The target is a carboxymuconolactone decarboxylase-like domain-containing protein: MNARLDYFANPVGGKFMRPLISAGKGLADSPLSLTIQELVRMRASQINGCAVCLDIHTKEAAAAGETDVRINLVAVWREATVFSEAERAALEVTEQACRMADGGGVTDEAWANAAKHFDEDQLAALVGVISLINAFNRVNAIVQNPGGDYRVGQFA

The starting design is an 85-residue minibinder: SKEEEVFMQLLREQDKLAEEAGKPVKPSDQMKPGRSARSVVASQLPFMSDEELKKLLEMAEKLEKEHGEVRGPLRRFKKWIRDLL

Backbone model:
Amino acid sequence: MNARLDYFANPVGGKFMRPLISAGKGLADSPLSLTIQELVRMRASQINGCAVCLDIHTKEAAAAGETDVRINLVAVWREATVFSEAERAALEVTEQACRMADGGGVTDEAWANAAKHFDEDQLAALVGVISLINAFNRVNAIVQNPGGDYRVGQFA
Amino acid sequence: SKEEEVFMQLLREQDKLAEEAGKPVKPSDQMKPGRSARSVVASQLPFMSDEELKKLLEMAEKLEKEHGEVRGPLRRFKKWIRDLL
């Protein structure tokens, strides 16, 4: 299975992506836990149908200690018992943010609930992770980059 | 081809830089049948640090001096690195 365009190897594509990759490294240094960041990335990638992003982030989450059960249950987090209230608050904001066109966006209630668990710096990181993964999801899905071949650390 | 050989040298330099950075995966592991060394080298550029890009640029300059027959591709490659910096 081949992508429509070798985006990262294209001069225009690479120039566009490099600042986004750098922004992702900045989020890794943020006060929002890596556990929550990867849950957000996995859920957004499921919603947006990005195979390569889900491949990357399920494997990176597992390498960082995430369990098979939690990874598999992200898709149905609303009725899963394995996520903390903080994790659920982050996932609710993610769910709504990924469906803005169809769902009206992030509600005041979802935001207020997230604010009970996260300070302003953590909320800024949450918004950043959601926004950035959606950009990566769109690039990869538009050009149909396939999932399955990612190796942990490949893009570190 | 000579172009392929030269870009394989650049790919080996990327492997060295990744090893020096402690990365667990080598860029050359992305080589697959039907994919050129140039393509693999190019795909790695957005993930490289400024310091790594500068080192790769130095290697490209050295290879250009040694391999005038591939000057065109190497000049385009060097321009791309400079545009990222």
């Amino acid at each position: 299975m081949n992508a429509r365009l070798d985006y990262f190897a294209n001069p225009v594509g690479g120039k566009f992506m490099r600042p986004l990759i750098s922004a992702g490294k900045g989020l890794a240094d943020s006060p929002l836990s890596l556990t929550i960041q990867e849950l957000v990335r996995m859920r957004a990638s499921q919603i947006n149908g990005c195979a390569v992003c889900l491949d990357i982030h399920t494997k990176e989450a597992a390498a960082a200690g995430e369990t098979d059960v939690r990874i598999n249950l992200v898709a149905v987090w609303r009725e899963a018992t394995v996520f903390s209230e903080a994790e659920r608050a982050a996932l609710e904001v993610t769910e709504q943010a990924c469906r803005m066109a169809d769902g009206g966006g992030v509600t005041d209630e979802a935001w207020a609930n997230a604010a009970k668990h996260f300070d302003e710096d953590q909320l800024a990181a949450l918004v950043g992770v959601i926004s950035l993964i959606n950009a990566f999801n769109r690039v990869n899905a538009i050009v149909q980059n396939p999932g399955g071949d990612y190796r942990v650390g490949q893009f570190a | 081809s000579k172009e392929e050989e030269v870009f394989m040298q650049l790919l080996r330099e990327q492997d060295k830089l990744a090893e020096e950075a402690g990365k667990p995966v080598k860029p050359s592991d992305q080589m697959k049948p039907g994919r050129s060394a140039r393509s693999v080298v190019a795909s790695q550029l957005p993930f490289m640090s400024d310091e790594e890009l500068k080192k790769l640029l130095e290697m490209a300059e050295k290879l250009e001096k040694e391999h005038g027959e591939v000057r065109g591709p190497l000049r385009r490659f060097k321009k791309w690195i400079r545009d990222l910096l």

The site combines a mostly helical stretch near the target's N terminus with a loop at its C terminus. The target's Phe8, Ala9, Pro11, Ile21 and Phe155 offer nonpolar surface, while its Asp6, Arg18, Asp149 and Arg151 offer charges. The binder meets them with its second and fourth helices and the segments flanking the second. All structures and outcomes here come from computation, with no experimental measurement.

The first candidate has glutamate in place of Asp29 and glutamine in place of Ala42. In the starting design, loop residue Asp29 rests against the target's Arg151 and forms a salt bridge with it, while Ala42, on the second helix, touches the target's Ala9. The pair ranks better and becomes the reference, the design on which further swaps are made and judged. Glu29 keeps the salt bridge without the packing, and Gln42 adds a hydrogen bond to the backbone of Ala9. That bond may help, but the effects of the swaps cannot be separated.

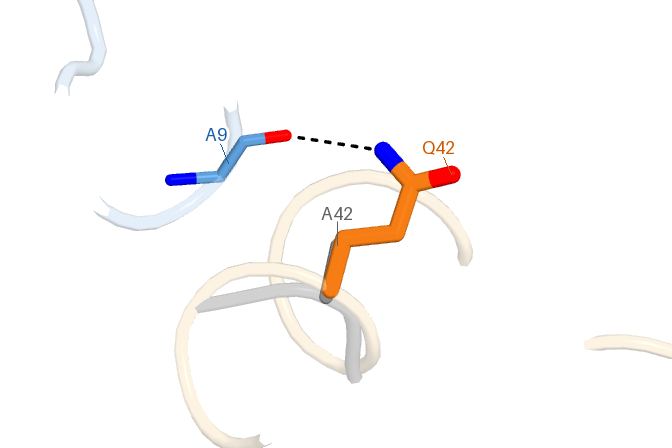
Glutamine (orange) in place of Ala42 (gray), with the target's Ala9 (blue). Only one of the repeated predictions is pictured each time, with dashes for its possible hydrogen bonds; some don't hold up in repeat predictions, and the text doesn't count them.

Phenylalanine in place of Glu29 changes the residue that pairs with the target's Arg151. This candidate scores below the reference. The ring finds no lasting contact, and the binder's Val25 comes away from the target's Gln154. Losing the charge pair is the likely cost.

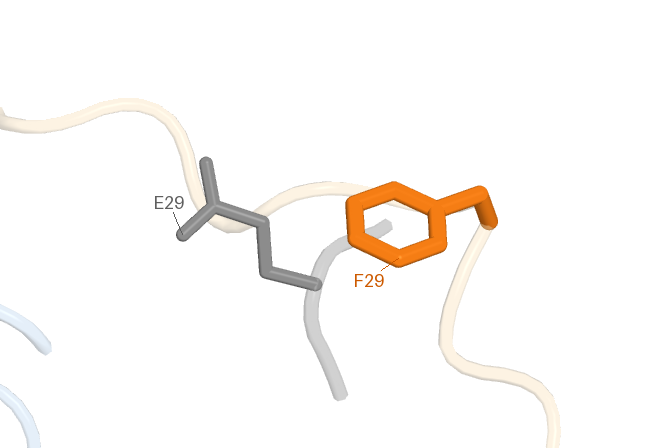
Phenylalanine in place of Glu29, with the earlier binder superimposed on the new pose.

Loop residue Lys23 lies against Ala156 at the end of the target chain. With leucine in place of Lys23, the design ranks about the same, and the reference stands. Leu23 touches the same alanine, which suggests that this contact does not need lysine's charge.

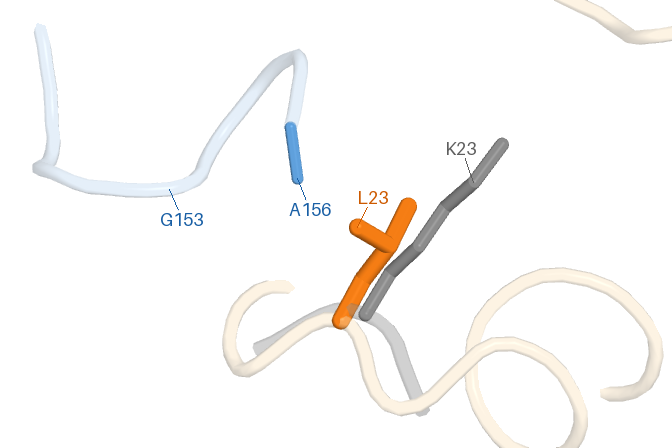
Leucine in place of Lys23, beside the target's Gly153 and Ala156.

Tyrosine in place of Lys23 brings an aromatic side chain to that contact with the target's Ala156. The candidate scores level with the reference, so lysine stays. Tyr23 also rests on Ala156 and gains no other partner, perhaps because so small a residue offers a ring little extra surface.

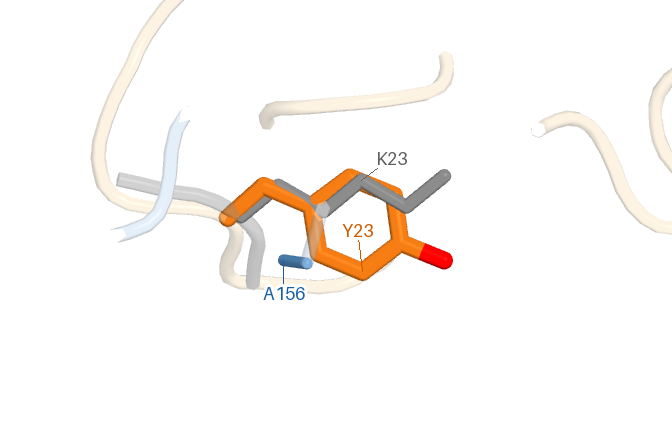
Tyrosine in place of Lys23, with the target's Ala156.

Another candidate has tyrosine in place of Glu29, the salt-bridge partner of the target's Arg151. It underperforms in silico and is set aside. Tyr29 holds no stable contact, and the target's Gln154 now meets the binder's Lys26 instead of Val25. As with phenylalanine, an aromatic ring seems a poor substitute for a carboxylate facing this arginine.

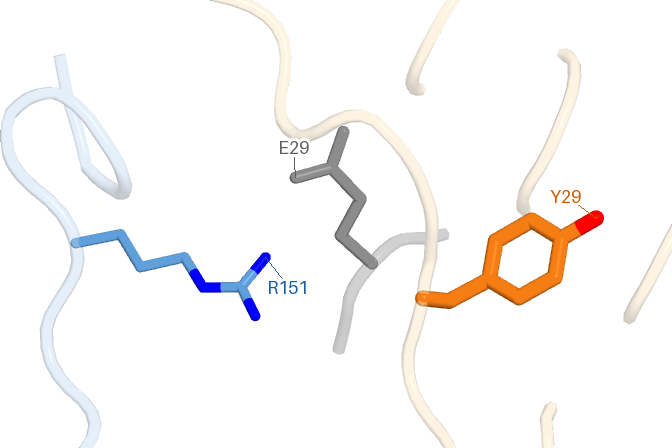
Tyrosine in place of Glu29, shown with the target's Arg151.

Methionine in place of Gln30 comes together with methionine in place of Leu45. Gln30, in the loop, hydrogen-bonds to the target's Gln154, whereas Leu45, on the second helix, only grazes the target's Arg18. The combination outperforms the reference in silico, and both swaps carry forward. Met30 lies against Gln154 without the hydrogen bond, and Met45 remains marginal to the interface. Flexible nonpolar packing may suit position 30, though the contacts do not show which swap matters.

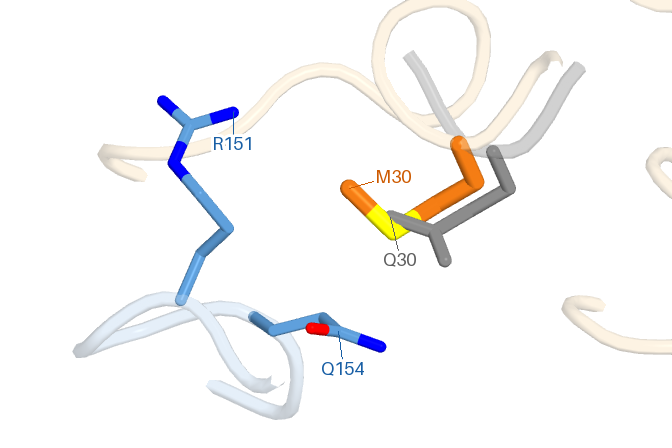
Methionine in place of Gln30, near the target's Arg151 and Gln154.

Next come alanine in place of Pro24 and lysine in place of Leu53. The loop proline sits against the target's Gly153, and the leucine, on the third helix, just brushes the target's Arg18. The candidate ranks far worse and is dropped. No reliable bound arrangement emerges, so its contacts cannot be read. Removing proline could loosen the loop, and a charge at position 53 could disturb the binder's own packing.

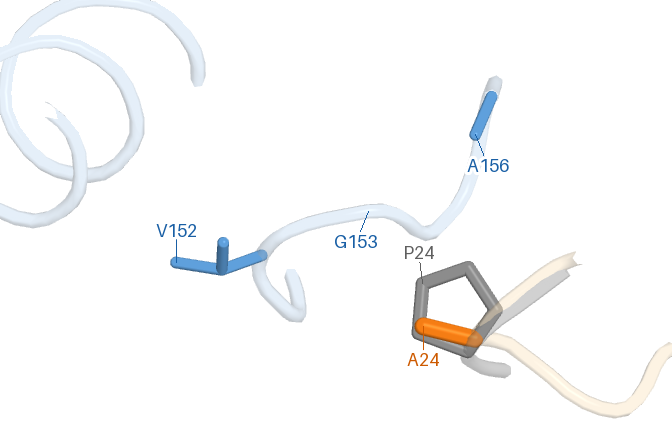
Alanine in place of Pro24, overlaid on the reference pose with the target's Val152, Gly153 and Ala156.

Leucine in place of Val25 is paired with isoleucine in place of Phe47. Val25 touches the target's Gly153 and Gln154 from the loop, while Phe47, on the second helix, nestles among the target's Phe8, Ile21 and Phe155. The result scores below the reference, and neither swap is kept. Leu25 meets the target's Arg151 and Gln154, but Ile47 reaches only Phe155. The target's Arg18 gains hydrogen bonds to the binder's backbone at Met45 and Pro46, while losing its bond to Leu84 and its packing with Pro46. Poorer coverage of the hydrophobic patch is a plausible cause, although Leu25 may contribute.

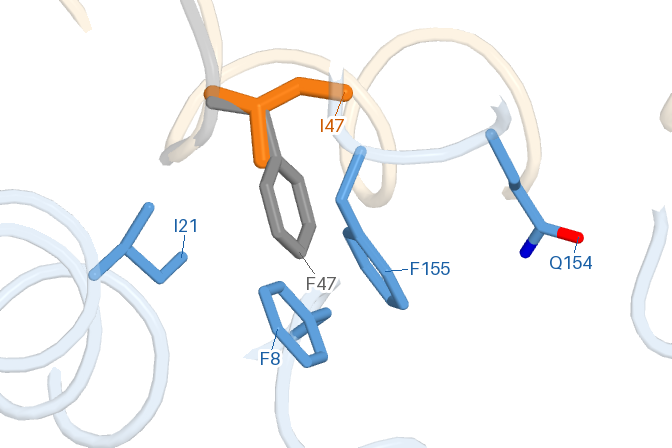
Isoleucine in place of Phe47, with the target's Phe8, Ile21, Gln154 and Phe155.

On the fourth helix, Trp80 covers the target's Ala9, Asn10 and Pro11. With glutamine in place of Trp80, the candidate scores above the reference and replaces it. Gln80 still touches Pro11 and hydrogen-bonds to the backbone of Ala9, while the binder's Gln42 gives up its own bond there. This single swap suggests that the accessible target backbone is better served by a well-placed amide than by a bulky ring.

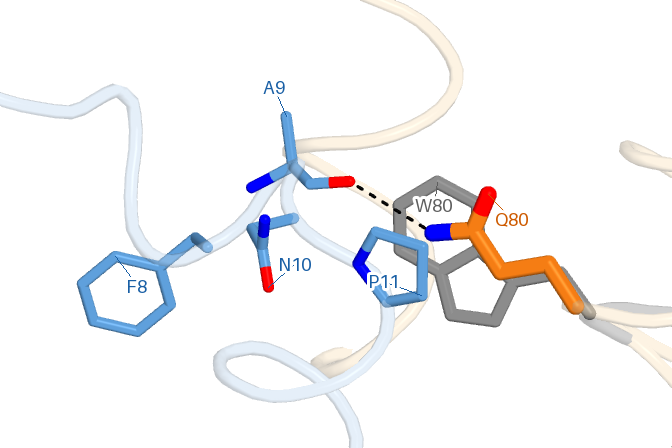
Glutamine in place of Trp80, alongside the target's Phe8, Ala9, Asn10 and Pro11.

Leucine in place of Gln42 alters a residue that now simply leans on the target's Ala9. The ranking is essentially unchanged, and glutamine is retained. Leu42 makes the same contact, and the binder's Lys32 adds packing against the target's Asp149. With Gln80 supplying the backbone bond, an amide at position 42 appears dispensable.

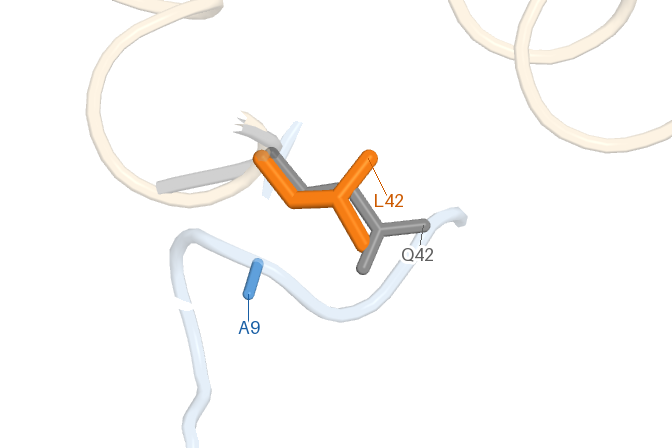
Leucine in place of Gln42, next to the target's Ala9.

Glycine in place of Glu29 and lysine in place of Gln80 affect separate parts of the interface. Glu29 pairs with the target's Arg151, and Gln80 engages the target's Ala9 backbone and Pro11. This candidate scores far below the reference, which stays. The binder cannot be placed on the target with confidence. Glycine removes a charge and may slacken the loop, while lysine may be unable to reproduce the amide's bond; either or both could be responsible.

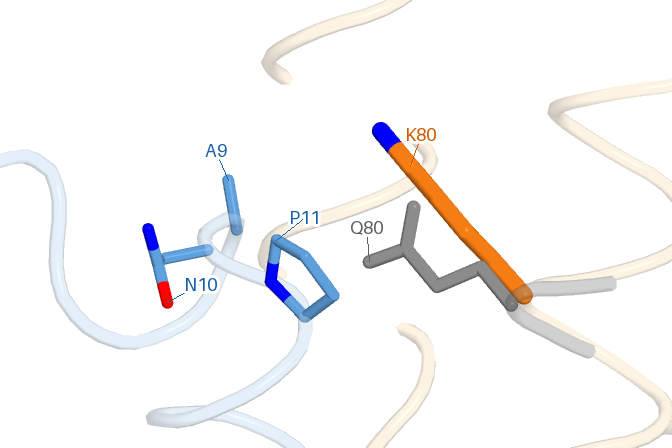
Lysine in place of Gln80, with the target's Ala9, Asn10 and Pro11.

The next candidate carries phenylalanine in place of Met30 and leucine in place of Asp83. Met30 rests on the target's Gln154, and Asp83, on the fourth helix, scarcely reaches the target's Lys15. It ranks worse and is not adopted. Phe30 keeps the Gln154 contact, Leu83 only skims the target's Pro11 and Lys15, and the binder's Val25 loses a contact it has in the reference with the target's Arg151. The rigid ring may shift the loop, or the leucine may leave nonpolar surface exposed.

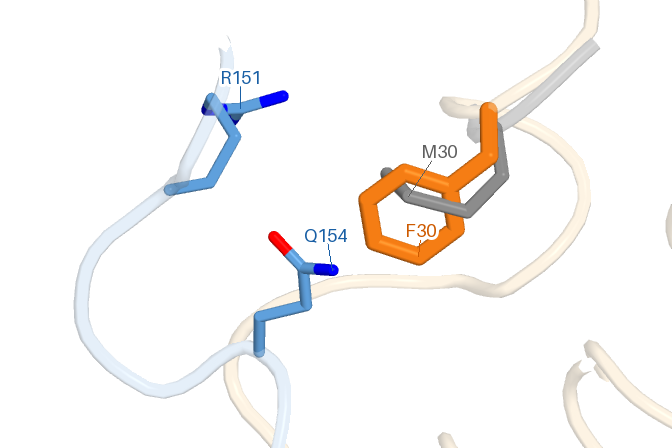
Phenylalanine in place of Met30, beside the target's Arg151 and Gln154.

Leucine in place of Gln42 returns, now with aspartate in place of Met48. Gln42 touches the target's Ala9, and Met48, just past the second helix, hydrogen-bonds through its backbone to the target's Arg18. The pair underperforms by a wide margin in silico and is discarded. Its modelled pose is too uncertain to interpret. Because Leu42 alone is neutral, suspicion falls on Asp48, by itself or in combination. The methionine side chain may support the turn that presents this backbone to Arg18.

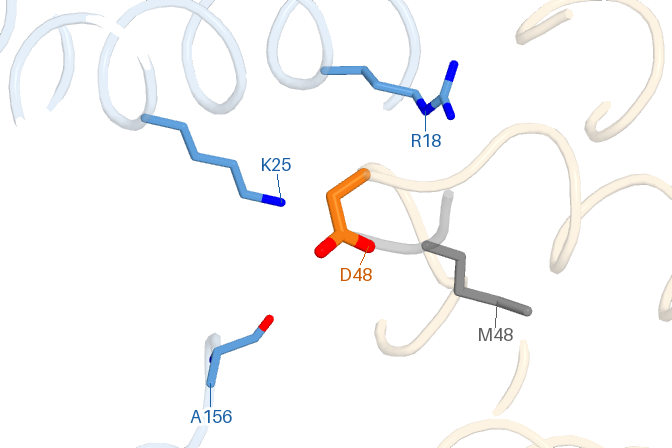
Aspartate in place of Met48, overlaid on the reference pose with the target's Arg18, Lys25 and Ala156.

Histidine in place of Phe47 puts a smaller, more polar ring where phenylalanine meets the target's Phe8, Ile21 and Phe155. The candidate ranks on a par with the reference, which keeps phenylalanine. His47 holds Ile21 and Phe155 but not Phe8, and the binder's Lys32 gains packing with the target's Asp149. A flat ring reaching Ile21 and Phe155 may therefore be enough.

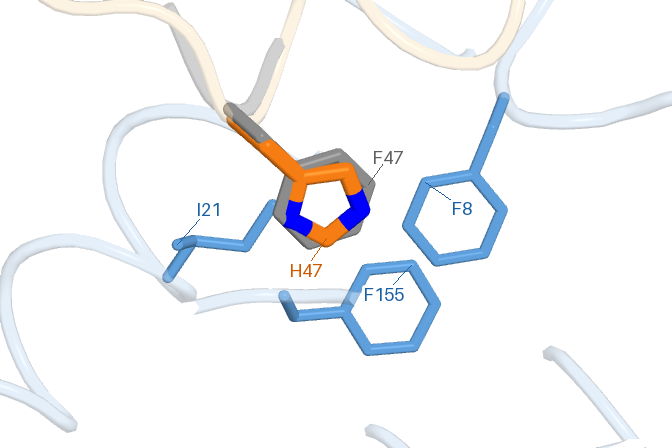
Histidine in place of Phe47, among the target's Phe8, Ile21 and Phe155.

Phenylalanine in place of Met45 is combined with valine in place of Leu84. Met45 is at the fringe of the target's Arg18, while Leu84, on the fourth helix, lies along the target's Lys15 and Arg18 and bonds to the latter through its backbone. The design scores below the reference. Val84 preserves those interactions and Phe45 stays peripheral, so the contacts do not explain the drop.

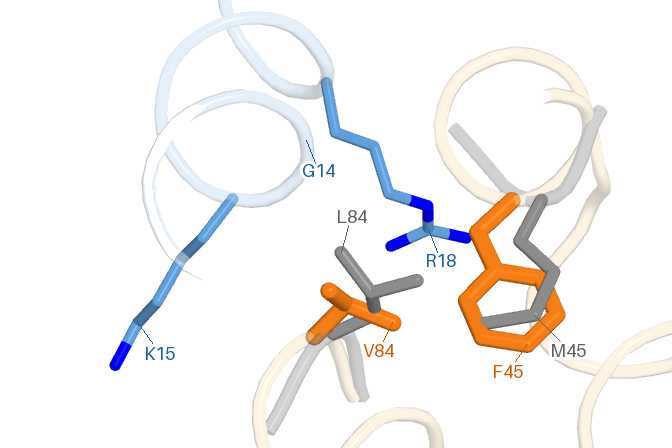
Valine in place of Leu84 and phenylalanine in place of Met45, with the target's Gly14, Lys15 and Arg18.

The best design overall carries Glu29, Met30, Gln42, Met45 and Gln80. It ranks far better than the start, and its interface is predicted with confidence.

Its sequence is: SKEEEVFMQLLREQDKLAEEAGKPVKPSEMMKPGRSARSVVQSQMPFMSDEELKKLLEMAEKLEKEHGEVRGPLRRFKKQIRDLL

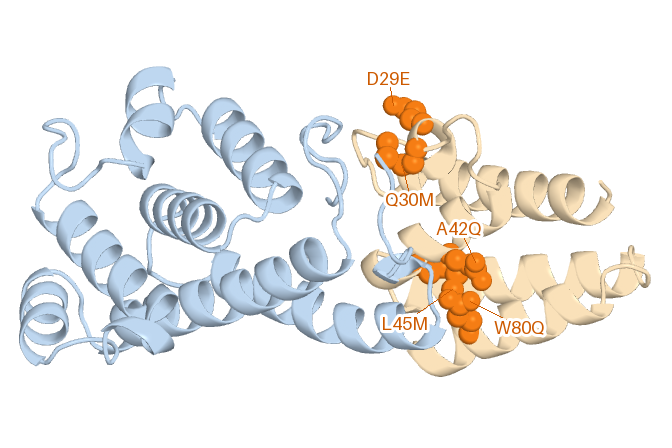
The final complex, with the target in pale blue, the binder in pale orange and the side chains changed from the start as orange spheres.

The predictions favor an acidic binder residue at position 29 facing the target's Arg151, glutamine at 80 reaching the target's Ala9 backbone, and a flat ring at 47 against the target's Ile21 and Phe155. Methionines at 30 and 45 are favored as a pair. Around these, the modelled interface retains salt bridges from the binder's Lys32, Arg35 and Asp50 to the target's Asp149, Asp6 and Arg18, respectively, though no swap tests them. Position 23 accepts lysine, leucine or tyrosine, and position 42 accepts leucine when Gln80 is present.

The predictions disfavor aromatic residues at 29 and, probably, aspartate at 48. Ala24 with Lys53 and Gly29 with Lys80 carry large predicted penalties, while Leu25 with Ile47, Phe30 with Leu83 and Phe45 with Val84 carry smaller ones. Since those swaps are seen only in pairs, the cautious choice is to avoid the combinations and keep the binder's Pro24, Met48, Leu53 and Leu84.